Editing a nanobody against TsaE

The target is the tRNA threonylcarbamoyladenosine biosynthesis protein TsaE from the Patescibacteria group.

Target sequence: MSDMASVSKISRSKKETEEIARGFLRRVLFSRIRKRAIVVGLSGELSAGKTAFVQAVGKLLRIKRKMPSPTFVIIRRYPLQGEPIENLFHLDAYRLKSGQELLYLGWREIIKNPKNLVLLEWPERVAKVMPKSHHQIEISHIEKGRRGFKIKYV

Starting nanobody, numbered sequentially along the chain: QVQLVESGGGLVQAGGSLRLSCAASGSTVSNLDIGWYRQAPGKQREVVATSTRDGITGYADSVKGRFTISRDNDKNTVDLQMNNLKPEDTADYYCRAYEDYVIPGSPSYWGQGTQVTVSS

Predicted complex (target, then binder):
Amino acid sequence: MSDMASVSKISRSKKETEEIARGFLRRVLFSRIRKRAIVVGLSGELSAGKTAFVQAVGKLLRIKRKMPSPTFVIIRRYPLQGEPIENLFHLDAYRLKSGQELLYLGWREIIKNPKNLVLLEWPERVAKVMPKSHHQIEISHIEKGRRGFKIKYV
Amino acid sequence: QVQLVESGGGLVQAGGSLRLSCAASGSTVSNLDIGWYRQAPGKQREVVATSTRDGITGYADSVKGRFTISRDNDKNTVDLQMNNLKPEDTADYYCRAYEDYVIPGSPSYWGQGTQVTVSS
């Protein structure tokens, strides 16, 4: 049995979370030649740090706007300046009952565009419409404010 | 400030091999994300192989299994070993270095290119 392209990391601080995010982005943005969006499912318990990870990604990508959780609006789009990615989409499927609701919001157009990076919280709520091949980051709370990151690349 | 010079191009028969080298100055390759690109006459420049400073590599489908990107910190180069060359590999080959690929607008630099011609 092989667990290829799976990496576990522990973060003890906001800065360490940023370094985890930087390594992740470098791996998925540069080393891949893409025909579709980069889609990342973020799983973990409520308050495990999913939104904080998205905010770390946003900081690295020079997003100046506040990046609140999109739990109620479902989708937030952040335009980016330059290559290789033109948009960051931050989605939160927590309140969705099925992938059908996500389809109504233009999900298929979002995921077919290779200039998009998609960070989707609660991917299990929309599993049927997730791309067959997508990255997964499982985030967990560990004692003393530490956070575990289990990253499965595709 | 970063400058790149490609070398190793030339004329080779189909099935042959060439090794391209991208020599950097003004920074060490360990601080750069570097990719090899190619442009055939009348076509758009396309990525061929990539190497992150962390050692993660990527390849275009058309070259996977035949080309290998590697780093040599002692020579400050990023090399592209090209095996089993085909006429379709005929192109100008360029290296490009990024100071930080993740950061939008981060500086990047192109080399002057080296020509590869694969005869049938």
């Amino acid at each position: 049995m092989s667990d290829m392209a799976s990496v576990s990391k522990i973060s003890r601080s906001k800065k360490e979370t940023e370094e985890i995010a930087r390594g992740f982005l470098r791996r998925v943005l540069f080393s891949r030649i893409r025909k579709r969006a980069i889609v990342v499912g973020l799983s973990g318990e409520l308050s495990a740090g999913k939104t904080a990870f998205v905010q770390a990604v946003g900081k690295l990508l020079r997003i100046k706007r506040k990046m609140p959780s999109p739990t109620f609006v479902i989708i937030r789009r952040y335009p980016l300046q330059g290559e290789p990615i033109e948009n960051l989409f931050h989605l939160d499927a927590y309140r969705l009952k099925s992938g059908q609701e996500l389809l109504y919001l233009g999900w298929r157009e979002i995921i077919k565009n290779p200039k998009n990076l998609v960070l989707l919280e609660w991917p299990e709520r929309v599993a049927k419409v997730m791309p067959k091949s997508h990255h997964q980051i499982e985030i967990s709370h560990i004692e003393k404010g530490r956070r575990g990151f289990k990253i499965k690349y595709v | 400030q970063v400058q790149l010079v490609e070398s190793g191009g030339g004329l080779v028969q189909a099935g042959g091999s060439l090794r391209l080298s991208c020599a950097a100055s003004g920074s060490t390759v360990s601080n750069l994300d570097i990719g090899w690109y190619r442009q055939a006459p009348g076509k758009q420049r396309e990525v061929v192989a990539t190497s992150t400073r962390d050692g993660i590599t990527g390849y275009a489908d058309s070259v996977k299994g035949r080309f290998t990107i590697s780093r040599d910190n002692d020579k400050n180069t990023v090399d592209l070993q090209m095996n089993n060359l085909k006429p379709e590999d005929t192109a100008d080959y360029y290296c490009r270095a990024y100071e930080d690929y993740v950061i939008p607008g981060s500086p990047s630099y192109w080399g002057q290119g080296t020509q590869v011609t694969v005869s049938s």

All structures and effects on binding here are computed, not measured, and reflect how a structure prediction model judges the interface.

The binder bearing p.Gly35Tyr is predicted to engage the target far less tightly than the current lead, which at this point is the starting design. Gly35, in CDR1, only grazes the target's Phe30, and with tyrosine there the model cannot place the binder with confidence. A large ring may be hard to accommodate in this setting, where there was no side chain before. The edit is set aside.

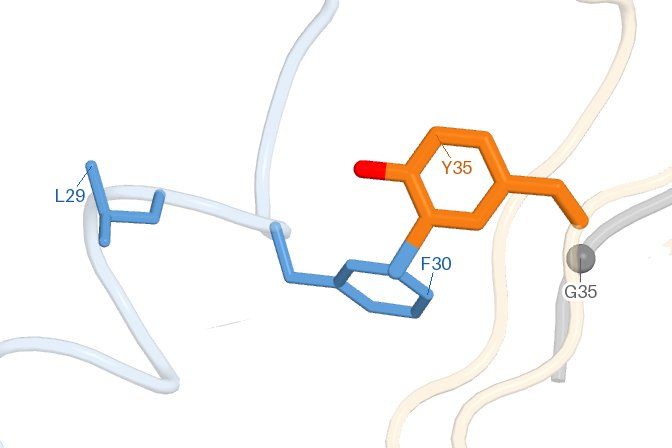
The p.Gly35Tyr edit near target Leu29 and Phe30, with the old side chain in gray, the new one in orange and target residues in blue. Only one of the repeated predictions is pictured each time, with dashes for its possible hydrogen bonds; the description keeps to bonds found in a majority of the models.

Comparing p.Tyr101Trp + p.Pro104Lys with the current lead, predicted binding favors the lead by a wide margin. In CDR3, Tyr101 rests against the target's Leu29, Phe30 and Pro84, while Pro104 meets its Leu61. The variant has no reliable docking position. Tryptophan needs more room, and lysine trades a rigid ring for a flexible, charged chain, so either could be responsible. Neither is kept.

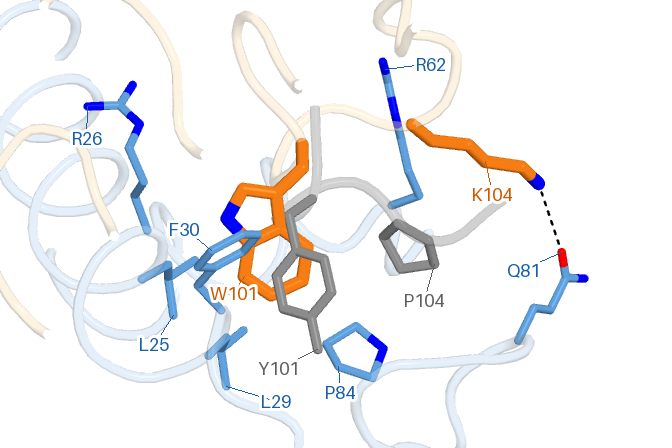
The p.Tyr101Trp + p.Pro104Lys edits, with target residues including Leu29, Phe30, Arg62 and Pro84.

Placing p.Asp33Leu + p.Ile103Pro in the binder is expected to lower affinity sharply. Asp33 of CDR1 forms a salt bridge with the target's Arg26 and lies against both that residue and Phe30. Ile103 of CDR3 leans on the target's Arg62. Leucine removes the charge and proline restricts the loop backbone, but the modelled complex is too uncertain to separate their effects. The lead stays.

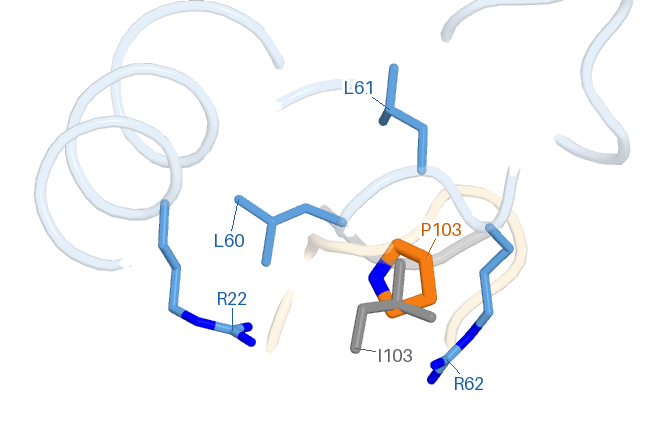
The p.Ile103Pro edit with target Arg22, Leu60, Leu61 and Arg62.

Given p.Val102Leu + p.Gly105Glu, the variant is expected to fall short of the current lead in binding. Val102 of CDR3 touches the target's Leu25 and Arg26, and leucine reaches Arg22 as well. Position 105 makes no lasting contact as either glycine or glutamate. Elsewhere, the binder's Asp54 loses its salt bridge to Arg26, and its Pro104 leaves the target's Leu61. These losses may outweigh the added reach, and both edits are dropped.

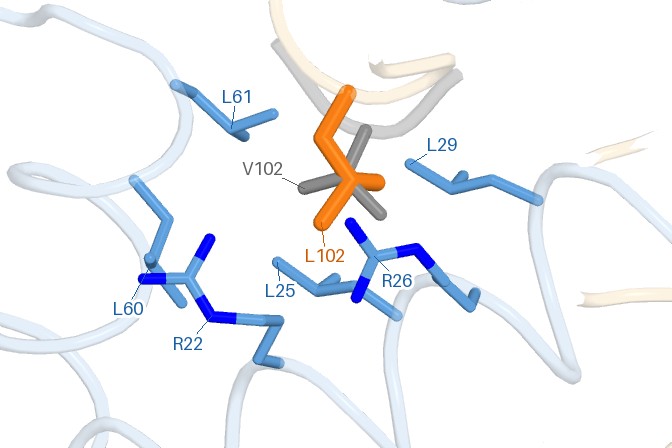
The p.Val102Leu edit among target Arg22, Leu25, Arg26, Leu29, Leu60 and Leu61.

The computed verdict on p.Asp33Arg is greatly reduced binding. The aspartate pairs with the target's Arg26, whereas arginine brings a like charge to that spot, and no dependable complex emerges. Loss of the salt bridge is a plausible cause, perhaps compounded by repulsion and bulk. Asp33 remains.

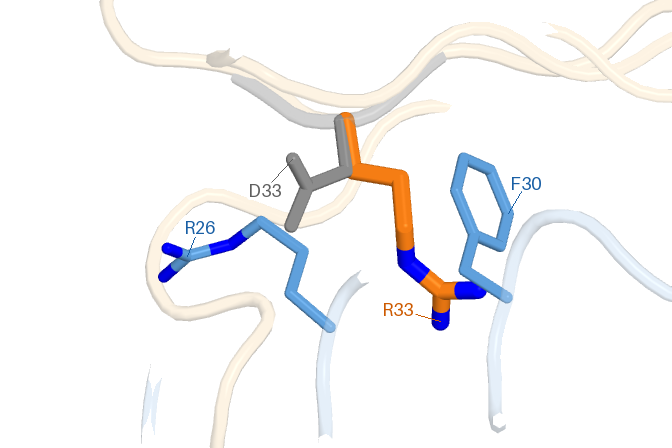
The p.Asp33Arg edit near target Arg26 and Phe30, with the variant laid onto the earlier design's pose.

The p.Tyr98Pro + p.Tyr101Phe variant is built from the current lead and is predicted to be the weaker binder. Proline at CDR3 position 98 still touches the target's Phe30. Phenylalanine at 101, lacking the tyrosine hydroxyl, keeps Leu29 and Phe30 but gives up Pro84. The binder's Pro104 gains contact with target Leu80, and its Gly105 forms a backbone hydrogen bond with target Glu83, but its Asp100 loses a salt bridge to Arg26. The loop seems to shift at a net cost, which cannot be assigned to either edit. The pair is not kept.

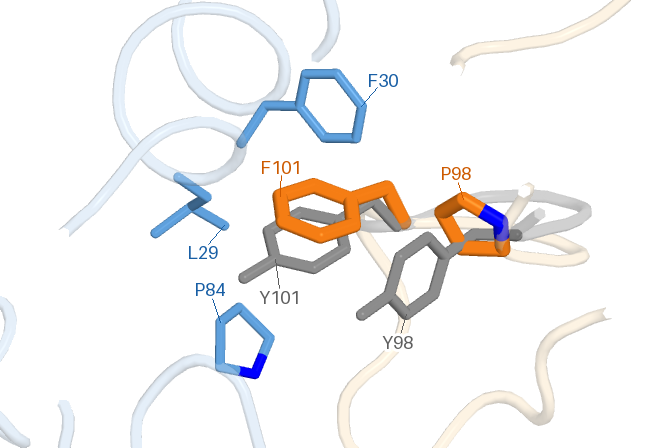
The p.Tyr98Pro + p.Tyr101Phe edits with target Leu29, Phe30 and Pro84.

The binder bearing p.Asp33Leu alone is modelled as engaging the target much less tightly than the current lead, which stays. Leucine could in principle nestle against the target's Phe30, but it cannot replace the salt bridge to Arg26, and the binder's placement becomes uncertain. This edit is enough to account for the earlier result with p.Ile103Pro, leaving the effect of that proline unknown.

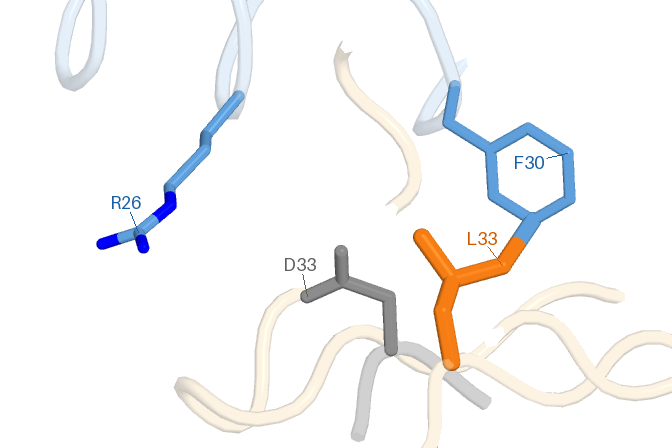
The p.Asp33Leu edit beside target Arg26 and Phe30.

Between p.Tyr101Arg and the current lead, the predicted advantage in binding goes to the lead. Tyrosine spans the target's Leu29, Phe30 and Pro84, while arginine retains only Phe30. A flat aromatic ring probably covers this nonpolar patch better than a flexible, charged chain. Tyr101 is retained.

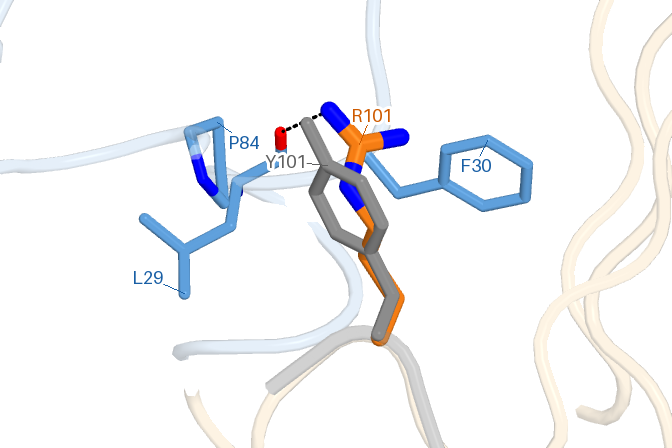
The p.Tyr101Arg edit with target Leu29, Phe30 and Pro84.

Introducing p.Asp33Gly + p.Gly58Tyr is expected to cut affinity substantially. Glycine at 33 removes the side chain that pairs with the target's Arg26, and tyrosine adds bulk in CDR2 where Gly58 just brushes the target's Ser31. The model settles on no trustworthy arrangement. This fits the other replacements of Asp33, although the tyrosine may contribute too. Both edits are discarded.

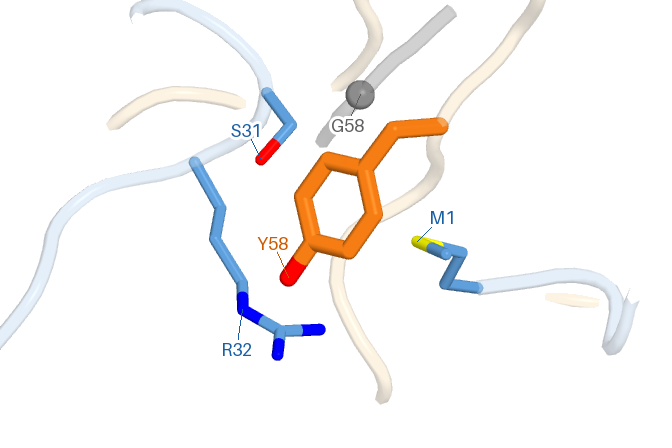
The p.Gly58Tyr edit near target Met1, Ser31 and Arg32.

Given p.Asp54Glu + p.Gly105Asn, the variant is expected to surpass the current lead in binding. Glutamate at CDR2 position 54 preserves the salt bridge to the target's Arg26, and its longer chain also lies along that arginine. Where Gly105 had no steady partner, asparagine hydrogen-bonds to the backbone of target Gln81, and its own backbone bonds to that of target Glu83. Either edit or both may supply the gain. This variant becomes the current lead.

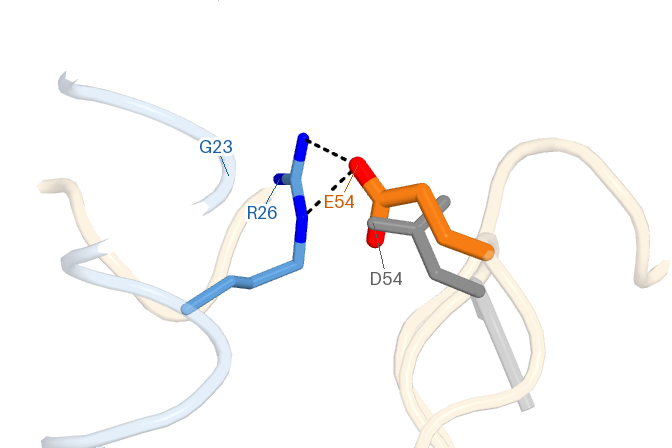
The p.Asp54Glu edit with target Gly23 and Arg26.

For p.Gly35Tyr + p.Ile56Leu, the predicted verdict is improved binding. Tyr35 now hydrogen-bonds to the backbone of the target's Phe30 and rests against its Arg32. In CDR2, Leu56 keeps the isoleucine's contact with target Arg27 and adds Phe30. The surroundings rearrange too. The binder's Tyr98 hydrogen-bonds to Arg32, and its Arg96 forms a salt bridge with target Glu83, despite coming close to the like charge of Arg32. Meanwhile the binder's Thr50 gives up its hydrogen bond to the Phe30 backbone, and Asp33 keeps its salt bridge but loses its close fit against Arg26 and Phe30.

The same tyrosine fared very poorly in the starting design, so its effect appears to depend on context. Leu56, the edits at 54 and 105, or some combination may make the difference. Both new edits are carried into the current lead.

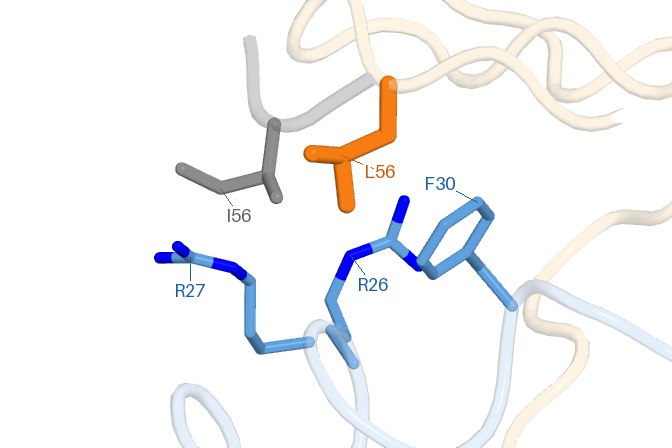
The p.Ile56Leu edit with target Arg26, Arg27 and Phe30.

The p.Tyr101Val + p.Val102Gln variant, made from this lead, is predicted to be by far the weaker binder. In the lead, Tyr101 hydrogen-bonds to the backbone of target Arg26 and covers Arg26, Leu29 and Phe30, while Val102 sits against Leu25, Arg26 and Leu29. The variant cannot be docked convincingly. Removing the ring and making its neighbor polar probably undermines the grip on this helix, though the share of each edit is unknown. Neither is kept.

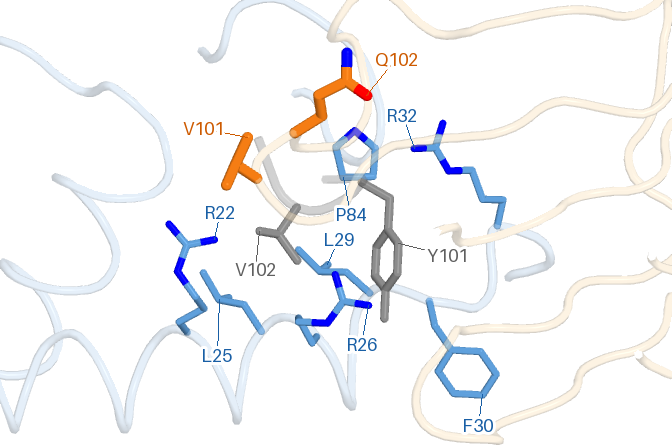
The p.Tyr101Val + p.Val102Gln edits near target Leu25, Arg26, Leu29 and Phe30, with the variant laid onto the earlier design's pose.

The binder bearing p.Val102Ile is predicted to engage the target more tightly than the current lead. Isoleucine keeps the valine's contacts with target Leu25, Arg26 and Leu29 and extends to Arg22, although the binder's Tyr98 loses a hydrogen bond to target Glu83. Leucine also reached Arg22, so reach alone does not guarantee a gain. Isoleucine may fit because it adds a carbon while preserving valine's branching next to the backbone, but leucine was tried only with another edit and in an earlier design. The variant becomes the current lead.

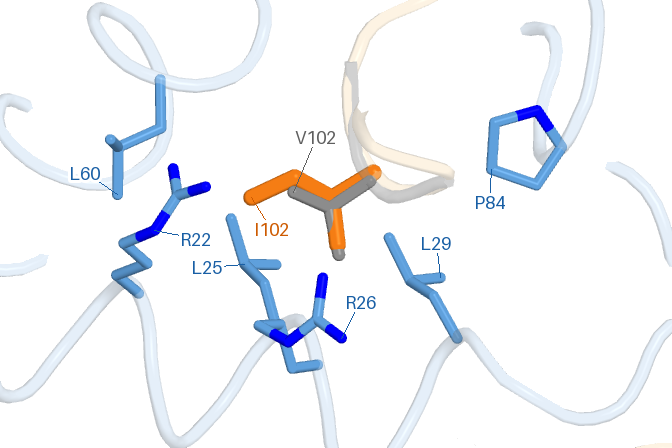
The p.Val102Ile edit with target residues including Arg22, Leu25, Arg26 and Leu29.

Setting p.Gly58Ser against the current lead gives roughly a tie in predicted binding. Serine makes fuller contact with the target's Phe30, which glycine only skims, and the binder's Asp61 gains a salt bridge with the target's Lys35. The contacts do not explain why these additions bring no clear benefit. The lead keeps Gly58.

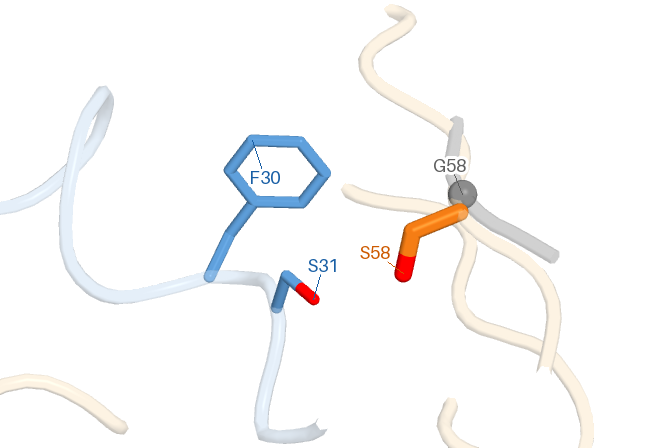
The p.Gly58Ser edit beside target Phe30 and Ser31.

The edit p.Ile103Gly is expected to lower affinity markedly. Isoleucine lies against the target's Arg62, and with glycine the model finds no credible binding position. Glycine removes that contact and gives the backbone more freedom, which may loosen the neighboring CDR3 residues as well. Ile103 stays.

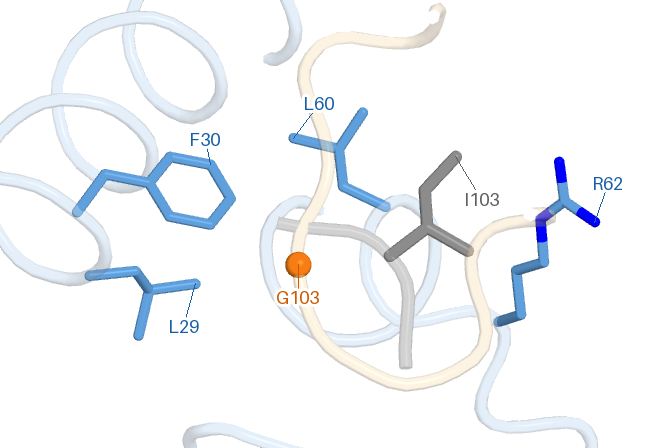
The p.Ile103Gly edit with target Leu29, Phe30, Leu60 and Arg62.

Given p.Leu56Phe, the variant is expected to roughly equal the current lead in binding. Phenylalanine meets the same target residues as leucine, Arg27 and Phe30, suggesting that this site accepts a larger nonpolar group without rewarding it. Leu56 is retained.

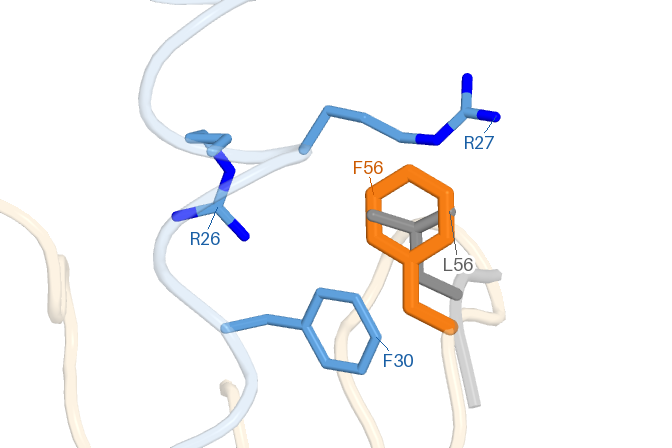
The p.Leu56Phe edit with target Arg26, Arg27 and Phe30.

The best design overall carries p.Gly35Tyr + p.Asp54Glu + p.Ile56Leu + p.Val102Ile + p.Gly105Asn. It is predicted to bind far better than the starting nanobody, and its interface is modelled with confidence.

Final sequence: QVQLVESGGGLVQAGGSLRLSCAASGSTVSNLDIYWYRQAPGKQREVVATSTREGLTGYADSVKGRFTISRDNDKNTVDLQMNNLKPEDTADYYCRAYEDYIIPNSPSYWGQGTQVTVSS

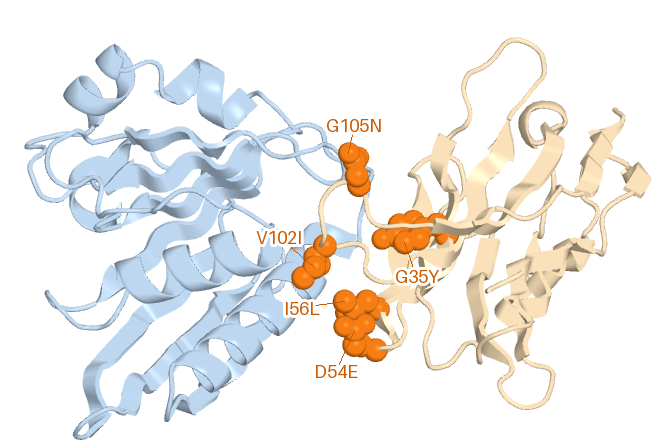
The whole final complex, with the target in pale blue, the binder in pale orange and side chains that differ from the start as orange spheres.

The predictions favor a binder that meets both the charged and the nonpolar parts of the target helix running from Arg22 to Phe30. Acidic side chains at binder positions 33, 54 and 100 pair with Arg26, and Asp100 also reaches Arg22. Tyrosine at 101 and isoleucine at 102 cover the adjoining surface of Leu25, Leu29 and Phe30, while leucine or phenylalanine at 56 lies against Arg27 and Phe30.

Around that helix, the predictions favor keeping the binder's Ile103 against target Arg62 and its Pro104 against target Leu61, Leu80 and Gln81. Asn105 offers hydrogen bonds to the backbone of the target's Gln81 to Glu83 loop, and Tyr35 bonds to the backbone of Phe30. Both were gained only in paired edits, and Tyr35 is favored only alongside the changes at 54, 56 and 105. The predictions argue against removing or reversing the negative charge at binder position 33, replacing Tyr101 with arginine, or stripping the side chain from 103.